# Editing a minibinder against a NUDIX domain-containing protein

The target is a NUDIX domain-containing protein from Actinomycetes bacterium.

Target sequence: MIAAVVVSDEFRAADSNRAVPRSHSMRESCMRSFRVGGGLIVVDNRLLLAANRRKHGAIEWTPPGGVIDNGESVRMGITREVREETGLHVAEWHECHYTVSVEAPDMGWTMSVESWFSPAAAGEIALEDPDGIVEQALFVDLDKVEGLLVESPMWVRVPLMAWINGGMGPAGDFSFRLIGSDRSTARVEQISR

Starting binder: RSLSEFYLFLLTAYDDYTADEAVSLYKKHGDPDDEIFLEMASLFLRFLFGKEKGEEVLRRVRQ

Predicted structure:
Amino acid sequence: MIAAVVVSDEFRAADSNRAVPRSHSMRESCMRSFRVGGGLIVVDNRLLLAANRRKHGAIEWTPPGGVIDNGESVRMGITREVREETGLHVAEWHECHYTVSVEAPDMGWTMSVESWFSPAAAGEIALEDPDGIVEQALFVDLDKVEGLLVESPMWVRVPLMAWINGGMGPAGDFSFRLIGSDRSTARVEQISR
Amino acid sequence: RSLSEFYLFLLTAYDDYTADEAVSLYKKHGDPDDEIFLEMASLFLRFLFGKEKGEEVLRRVRQ
């Protein structure tokens, strides 16, 4: 997955001078909706996660996935992203177990994530781009996953842990809003479960 | 393609990148012929650096 975003749950910056956009047609013309897919791949009671490099050596763990290209289905896009990020091949996706919606109206975008389940992946983990954003991929014991997600965005961590703790079946829809017009004032809140 | 454009944009929006660092990262991993890349880059660079400087940084990415 990787619409993994590091928006700290705690933005503490005070921002004194933020103007609201004045053009009413501007919001509609600037809103962009991105389709994202994530793979929930569990083999032998372990979940496949990708370690994403952050600036200053930090690591952010997420399920593999990414933006779905124009002209491809969500499942095709997740299969492609899993192969690109981990080297593994997923032949069949069973079902979408949860969705995540993130709305960032002050920035002008939305994101709709479908997280699809597979109990199998073929091949061995191999990273094809050593200089890429993904530094590592691992099948992680389920009881270790929460510890790896402490630095992950709320919209990655909350749905994934609810899915695991609920028994890894269909878990519904999650909605989040990124509030703020610049990084110093931005914060994330959950809207619904 | 080894990197989702969405990852690239989100990383630069929420890490402490300077304009020069953002240009380098976007040139290394982005595709200036991809309209999704350009749309996201514009949105995120304007968010990170403000409208005028964000568009200047985008022009440098496209060079």

All structures and outcomes described here are computed predictions, and none has been checked by experiment.

## 1. What does L10W do in the binder's first helix?

L10W ranks about level with the starting design, which remains the parent, the design that each edit builds on. Leucine rests against the target's A3 and V5, whereas tryptophan reaches W155 instead. Binder Y14 gains contacts with target R54 and P153, and binder L43 with W109, but the exchange brings no net advantage.

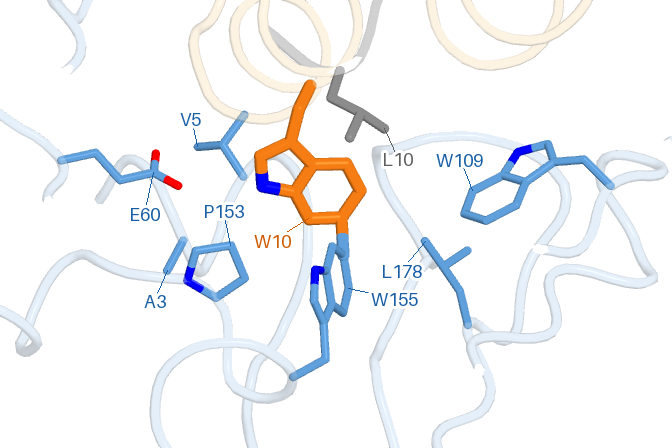
L10W near target A3, V5 and W155, with the old side chain in gray, the new one in orange and target residues in blue. Each close-up shows one of several predicted models, with close polar atoms joined by dashes; the text goes by what most predictions agree on, which may be fewer bonds.

## 2. How does Y7F fare in the same helix?

Y7F ranks far worse and is dropped. The tyrosine lies against target M1, and with phenylalanine the binder can no longer be placed reliably. Only a hydroxyl is removed, and the contacts do not explain so large an effect.

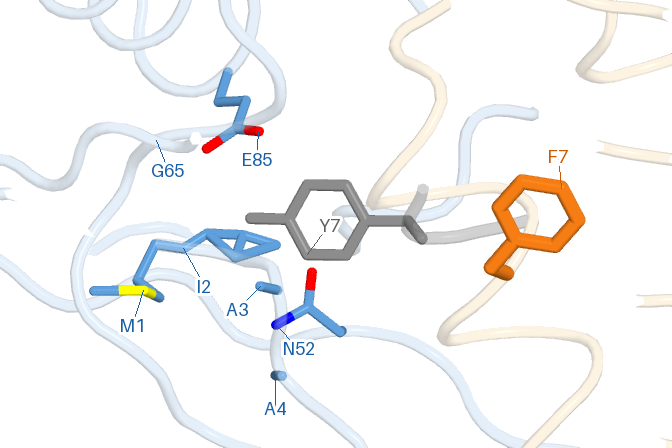
Y7F laid onto the parent's pose, near target M1, N52 and E85.

## 3. What happens with E21Q in the second helix?

E21Q is expected to reduce affinity, so the parent stays. The glutamate forms a salt bridge with target K55, while the variant has no dependable binding arrangement. Glutamine is similar in size but neutral, which suggests that the charge matters.

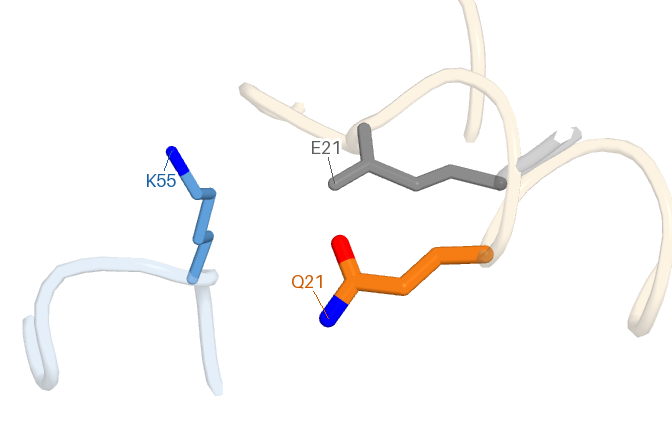
E21Q beside target K55.

## 4. What comes of L48R in the third helix?

L48R comes out ahead in the prediction and becomes the parent. Leucine leans on target R183, and arginine puts a second positive charge close to that residue. Arginines can stack despite their like charges, but the contacts alone do not account for the gain.

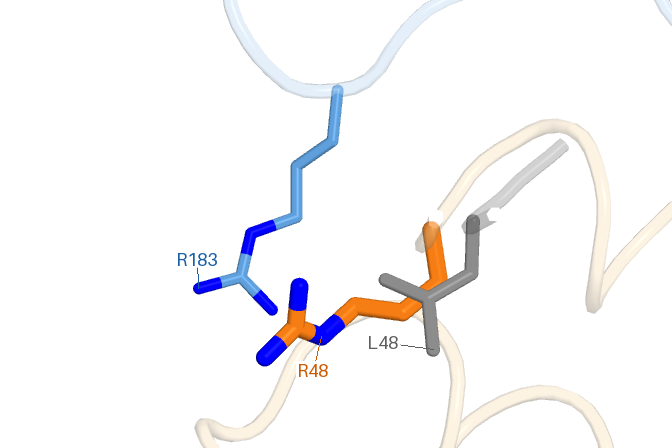
L48R beside target R183.

## 5. How does the loop after the first helix respond to Y17D?

Y17D ranks much worse and is discarded. The tyrosine lies along target K55, and with aspartate no convincing complex emerges. Although an acid might seem a natural partner for lysine, a broad ring is probably better at covering its hydrocarbon stem.

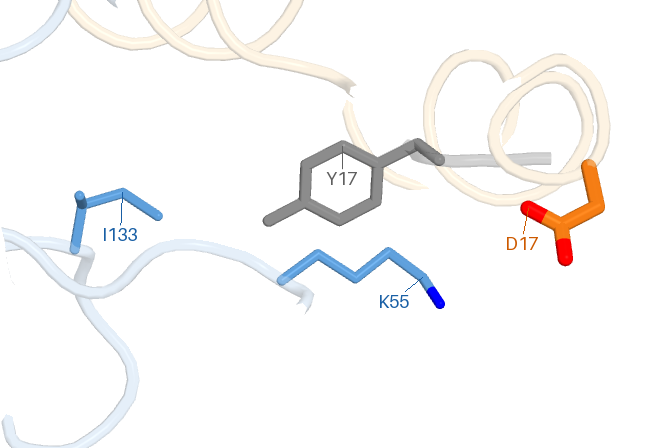
Y17D laid onto the parent's pose, near target K55 and I133.

## 6. What is the effect of A13Y in the first helix?

The predicted effect of A13Y is negative, and alanine stays. Alanine only grazes target R183, whereas tyrosine meets M107 and makes a backbone hydrogen bond to R183. The binder also repositions, bringing its Y7 against target N52, so the ring may fit only by disturbing the rest of the interface.

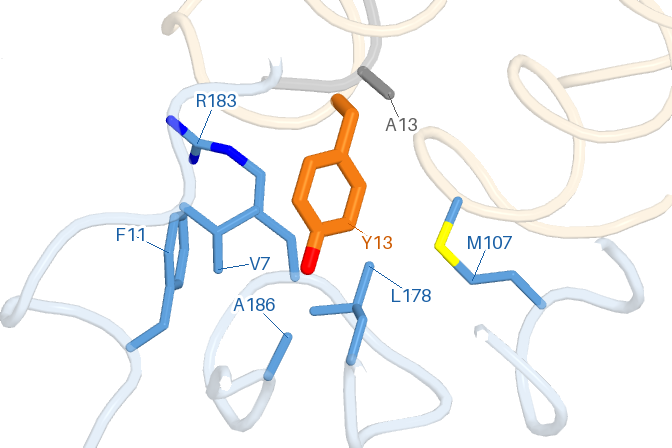
A13Y among target F11, M107, L178 and R183.

## 7. How does L43F play out in the third helix?

L43F is predicted to bind more weakly and is not kept. In the parent, leucine just brushes target M107, while phenylalanine spreads across R32, F34, M107, G108 and W109. The binder shifts, making new contacts through its Y7 and E39, but its F44 loses M107. The added bulk may crowd out a useful neighbor.

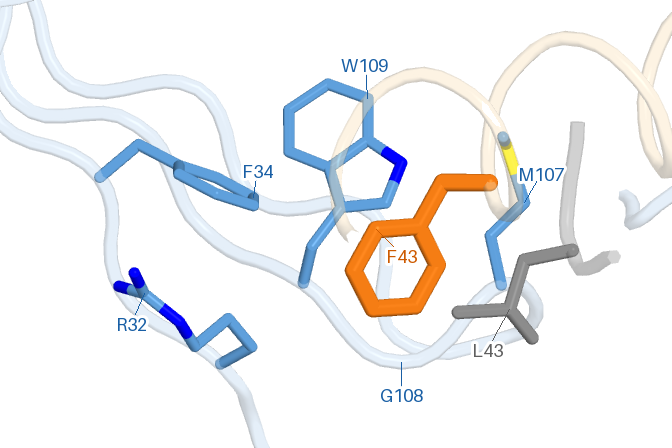
L43F with target R32, F34, M107, G108 and W109.

## 8. What does Y14F change in the first helix?

Y14F is expected to enhance affinity greatly and is carried forward with L48R. Tyrosine contacts target V6 and L178, with a backbone hydrogen bond to R183; phenylalanine makes a backbone hydrogen bond to R54 instead. The binder settles into a new position, where its I36, M40 and F47 gain contacts with target R32, W109 and L178, respectively. Removing a hydroxyl from largely nonpolar surroundings may allow this closer fit.

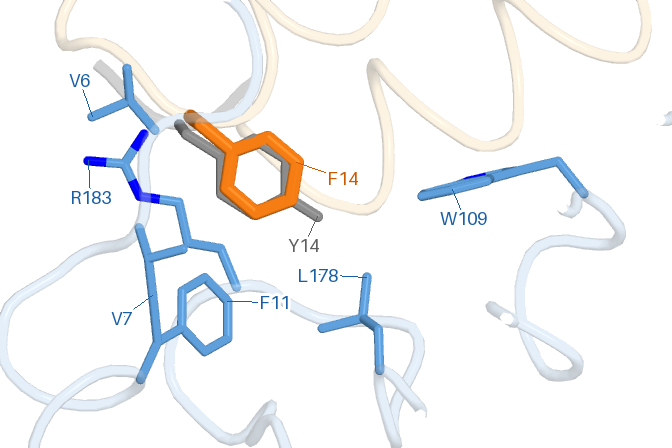
Y14F among target V6, V7, F11, L178 and R183.

## 9. Where does A13M leave the design?

A13M comes out far behind in the prediction and is set aside. Methionine keeps the backbone hydrogen bond to target R183 that alanine now makes, and adds contacts with M107, W109 and L178. Since both a ring and a flexible chain rank below alanine, this position seems to favor a small residue, whatever extra contacts a larger one offers.

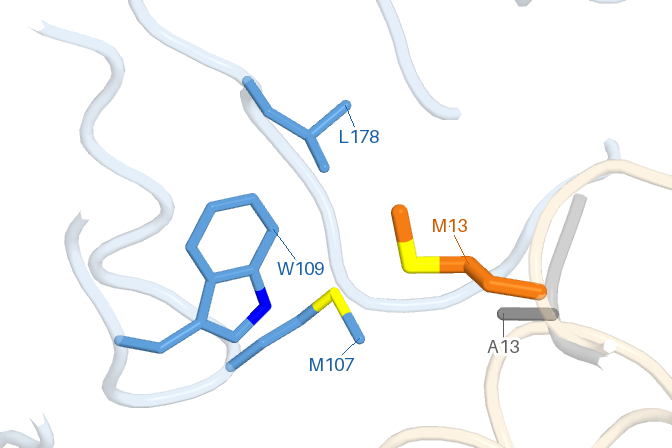
A13M near target M107, W109 and L178.

## 10. What follows from R48Q?

R48Q ranks far worse, so arginine remains. Arginine lies against target R183, which glutamine hardly reaches. The binder moves, and although its F14 gains target L178, its R1 leaves R80 and loses a salt bridge with E84. Because arginine outranks both leucine and glutamine, its length or flat charged tip may help hold the binder in place.

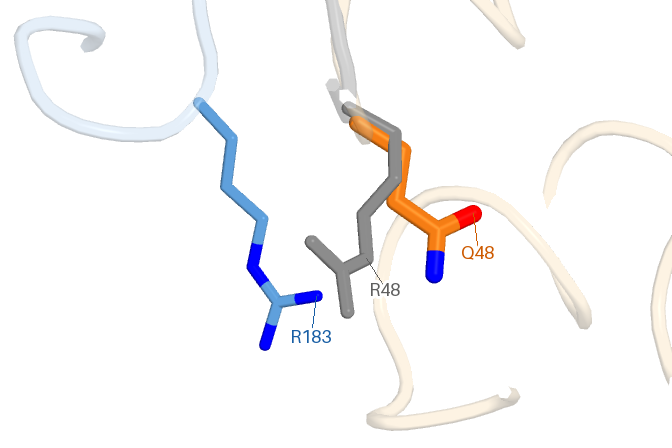
R48Q beside target R183.

## 11. How does L43V compare with the parent?

L43V is predicted to bind more tightly and joins Y14F and L48R in the parent. Leucine and valine both rest on target M107. Elsewhere, binder F14 gains target V7, while binder I36 loses R32. Taken with the phenylalanine result, this suggests that a compact side chain at position 43 lets the surrounding surfaces meet more comfortably.

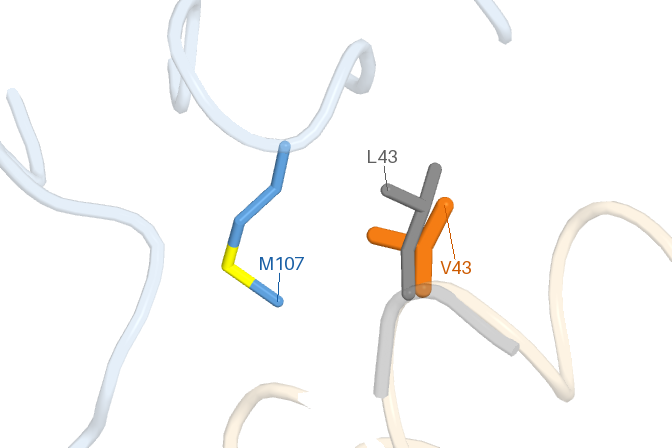
L43V beside target M107.

## 12. What does D15G do just past the first helix?

D15G is expected to lower affinity and is not adopted. Aspartate sits against target R54 and K55 and hydrogen bonds to the K55 backbone. Glycine retains only the backbone hydrogen bond to R183, and binder L10 also loses target V5. The acidic side chain probably secures this loop against a basic patch.

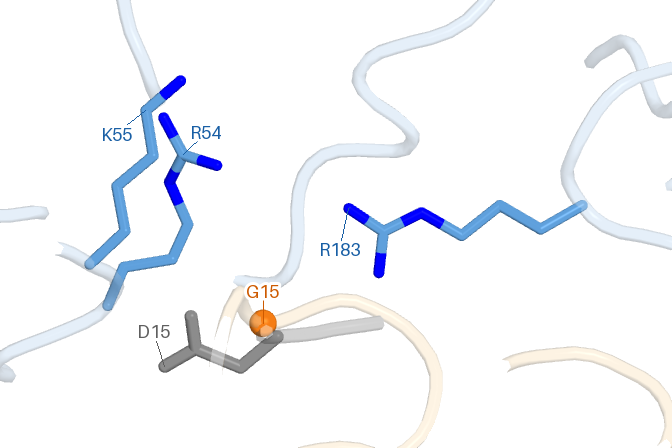
D15G near target R54, K55 and R183.

## 13. What happens when the first helix carries L11K?

The predicted effect of L11K is strongly negative, and leucine stays. Leucine makes only glancing contact with target I133, yet the lysine variant finds no reliable placement. One plausible cause is repulsion from the target's nearby R54 and K55.

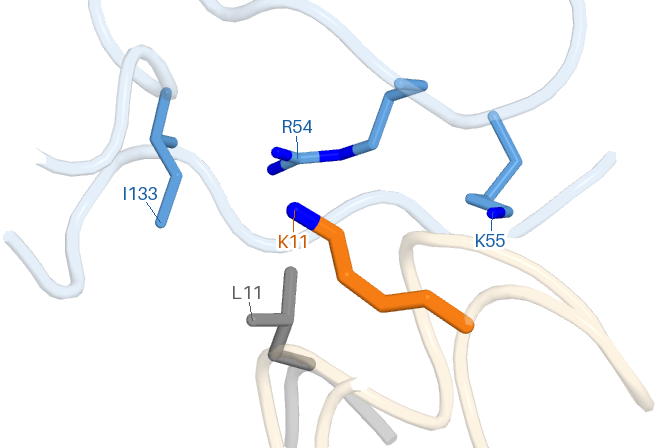
L11K laid onto the parent's pose, near target R54, K55 and I133.

## 14. What is the outcome of Y7A?

Y7A ranks about the same as the parent, which is retained. Tyrosine covers target M1, V5 and I133, whereas alanine merely skims V67. Neither ring nor hydroxyl appears essential in this parent, so the Y7F result, obtained on the starting design, remains unexplained.

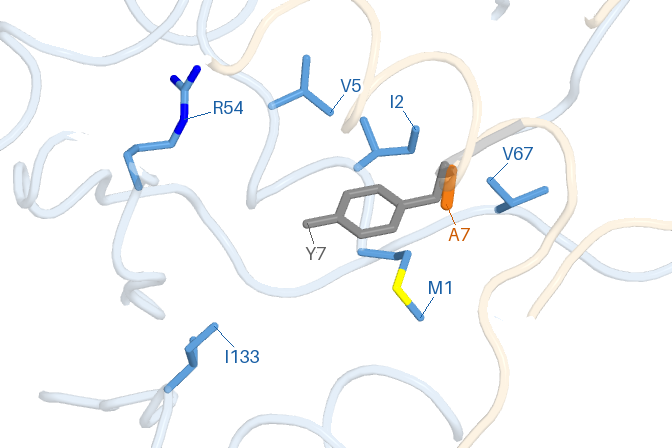
Y7A near target M1, V5, V67 and I133.

## 15. How does S2P affect the binder's N-terminal loop?

S2P leaves the prediction essentially unchanged and is not carried forward. Neither serine nor proline keeps a lasting contact with the target, which may be why the more rigid residue makes little difference.

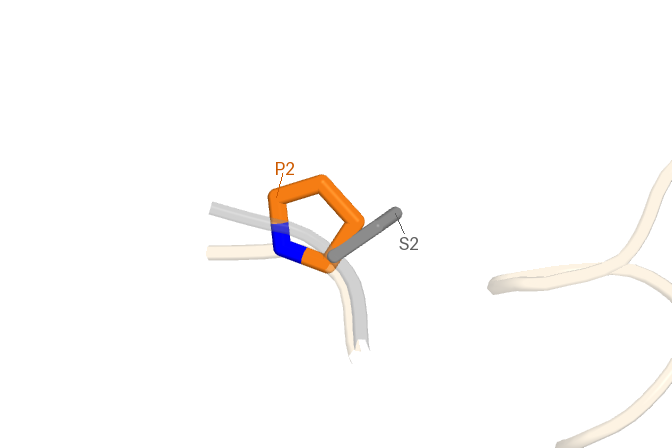
S2P, with no target residue close enough to be drawn.

## 16. What about L3I in the same loop?

L3I comes out roughly even in the prediction, so the parent stands. Leucine touches target M1, while isoleucine touches I133, and binder R1 moves away from target R80. One nonpolar contact seems to substitute for another.

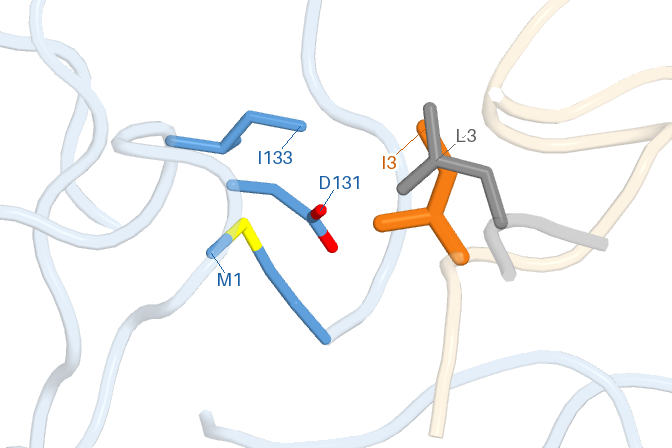
L3I near target M1, D131 and I133.

## 17. What does G50A do in the loop after the third helix?

G50A ranks far worse and is left out. Glycine makes faint contact with target D182, and with alanine the complex becomes uncertain. This turn may need a backbone shape that glycine adopts easily, or it may lack room for a methyl group.

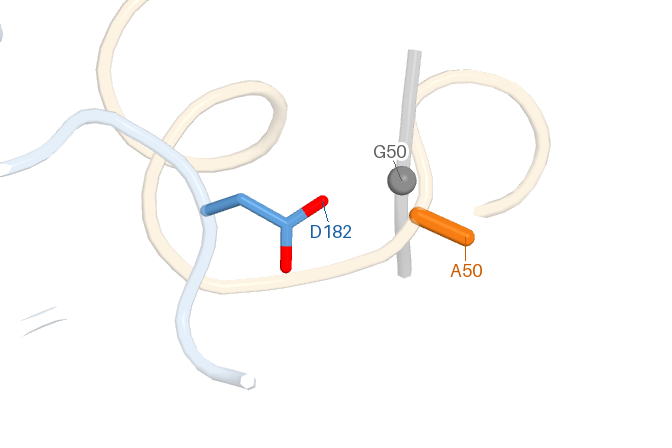
G50A laid onto the parent's pose, near target D182.

## What does this target want from a binder?

The best design is Y14F + L43V + L48R. It ranks far better than the start, and its interface is predicted with confidence.

Final binder: RSLSEFYLFLLTAFDDYTADEAVSLYKKHGDPDDEIFLEMASVFLRFRFGKEKGEEVLRRVRQ

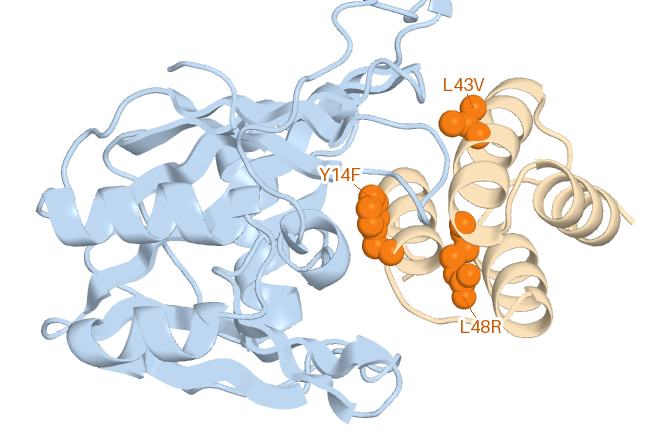
The whole final complex, with the target in pale blue, the binder in pale orange and side chains that differ from the start as orange spheres.

The predictions favor a nonpolar center. Binder F14, preferred over tyrosine, meets target V5, V7 and F11. Binder F6, L10, M40 and F44 gather around target W109, and binder F47 spans F11, M107, L178 and the loop carrying R183, though of these five only position 10 was varied. Positions 13 and 43 do best with compact alanine and valine.

Around that center, the predictions favor acidic D15 and E21 and aromatic Y17 facing the target's R54 and K55 patch, with arginine at binder position 48 beside target R183. Salt bridges from binder R1 to target D69 and E84, from D16 to R183 and from E39 to R32 complete the rim.

The changes to avoid, according to the predictions, are extra bulk at binder positions 13 and 43, lysine at 11, phenylalanine at 7, glutamine at 48, alanine in place of G50, and removal of the side chains that hold target K55. Above all, the predictions favor residues that let the whole binder sit well, even when a larger one would touch more of the target.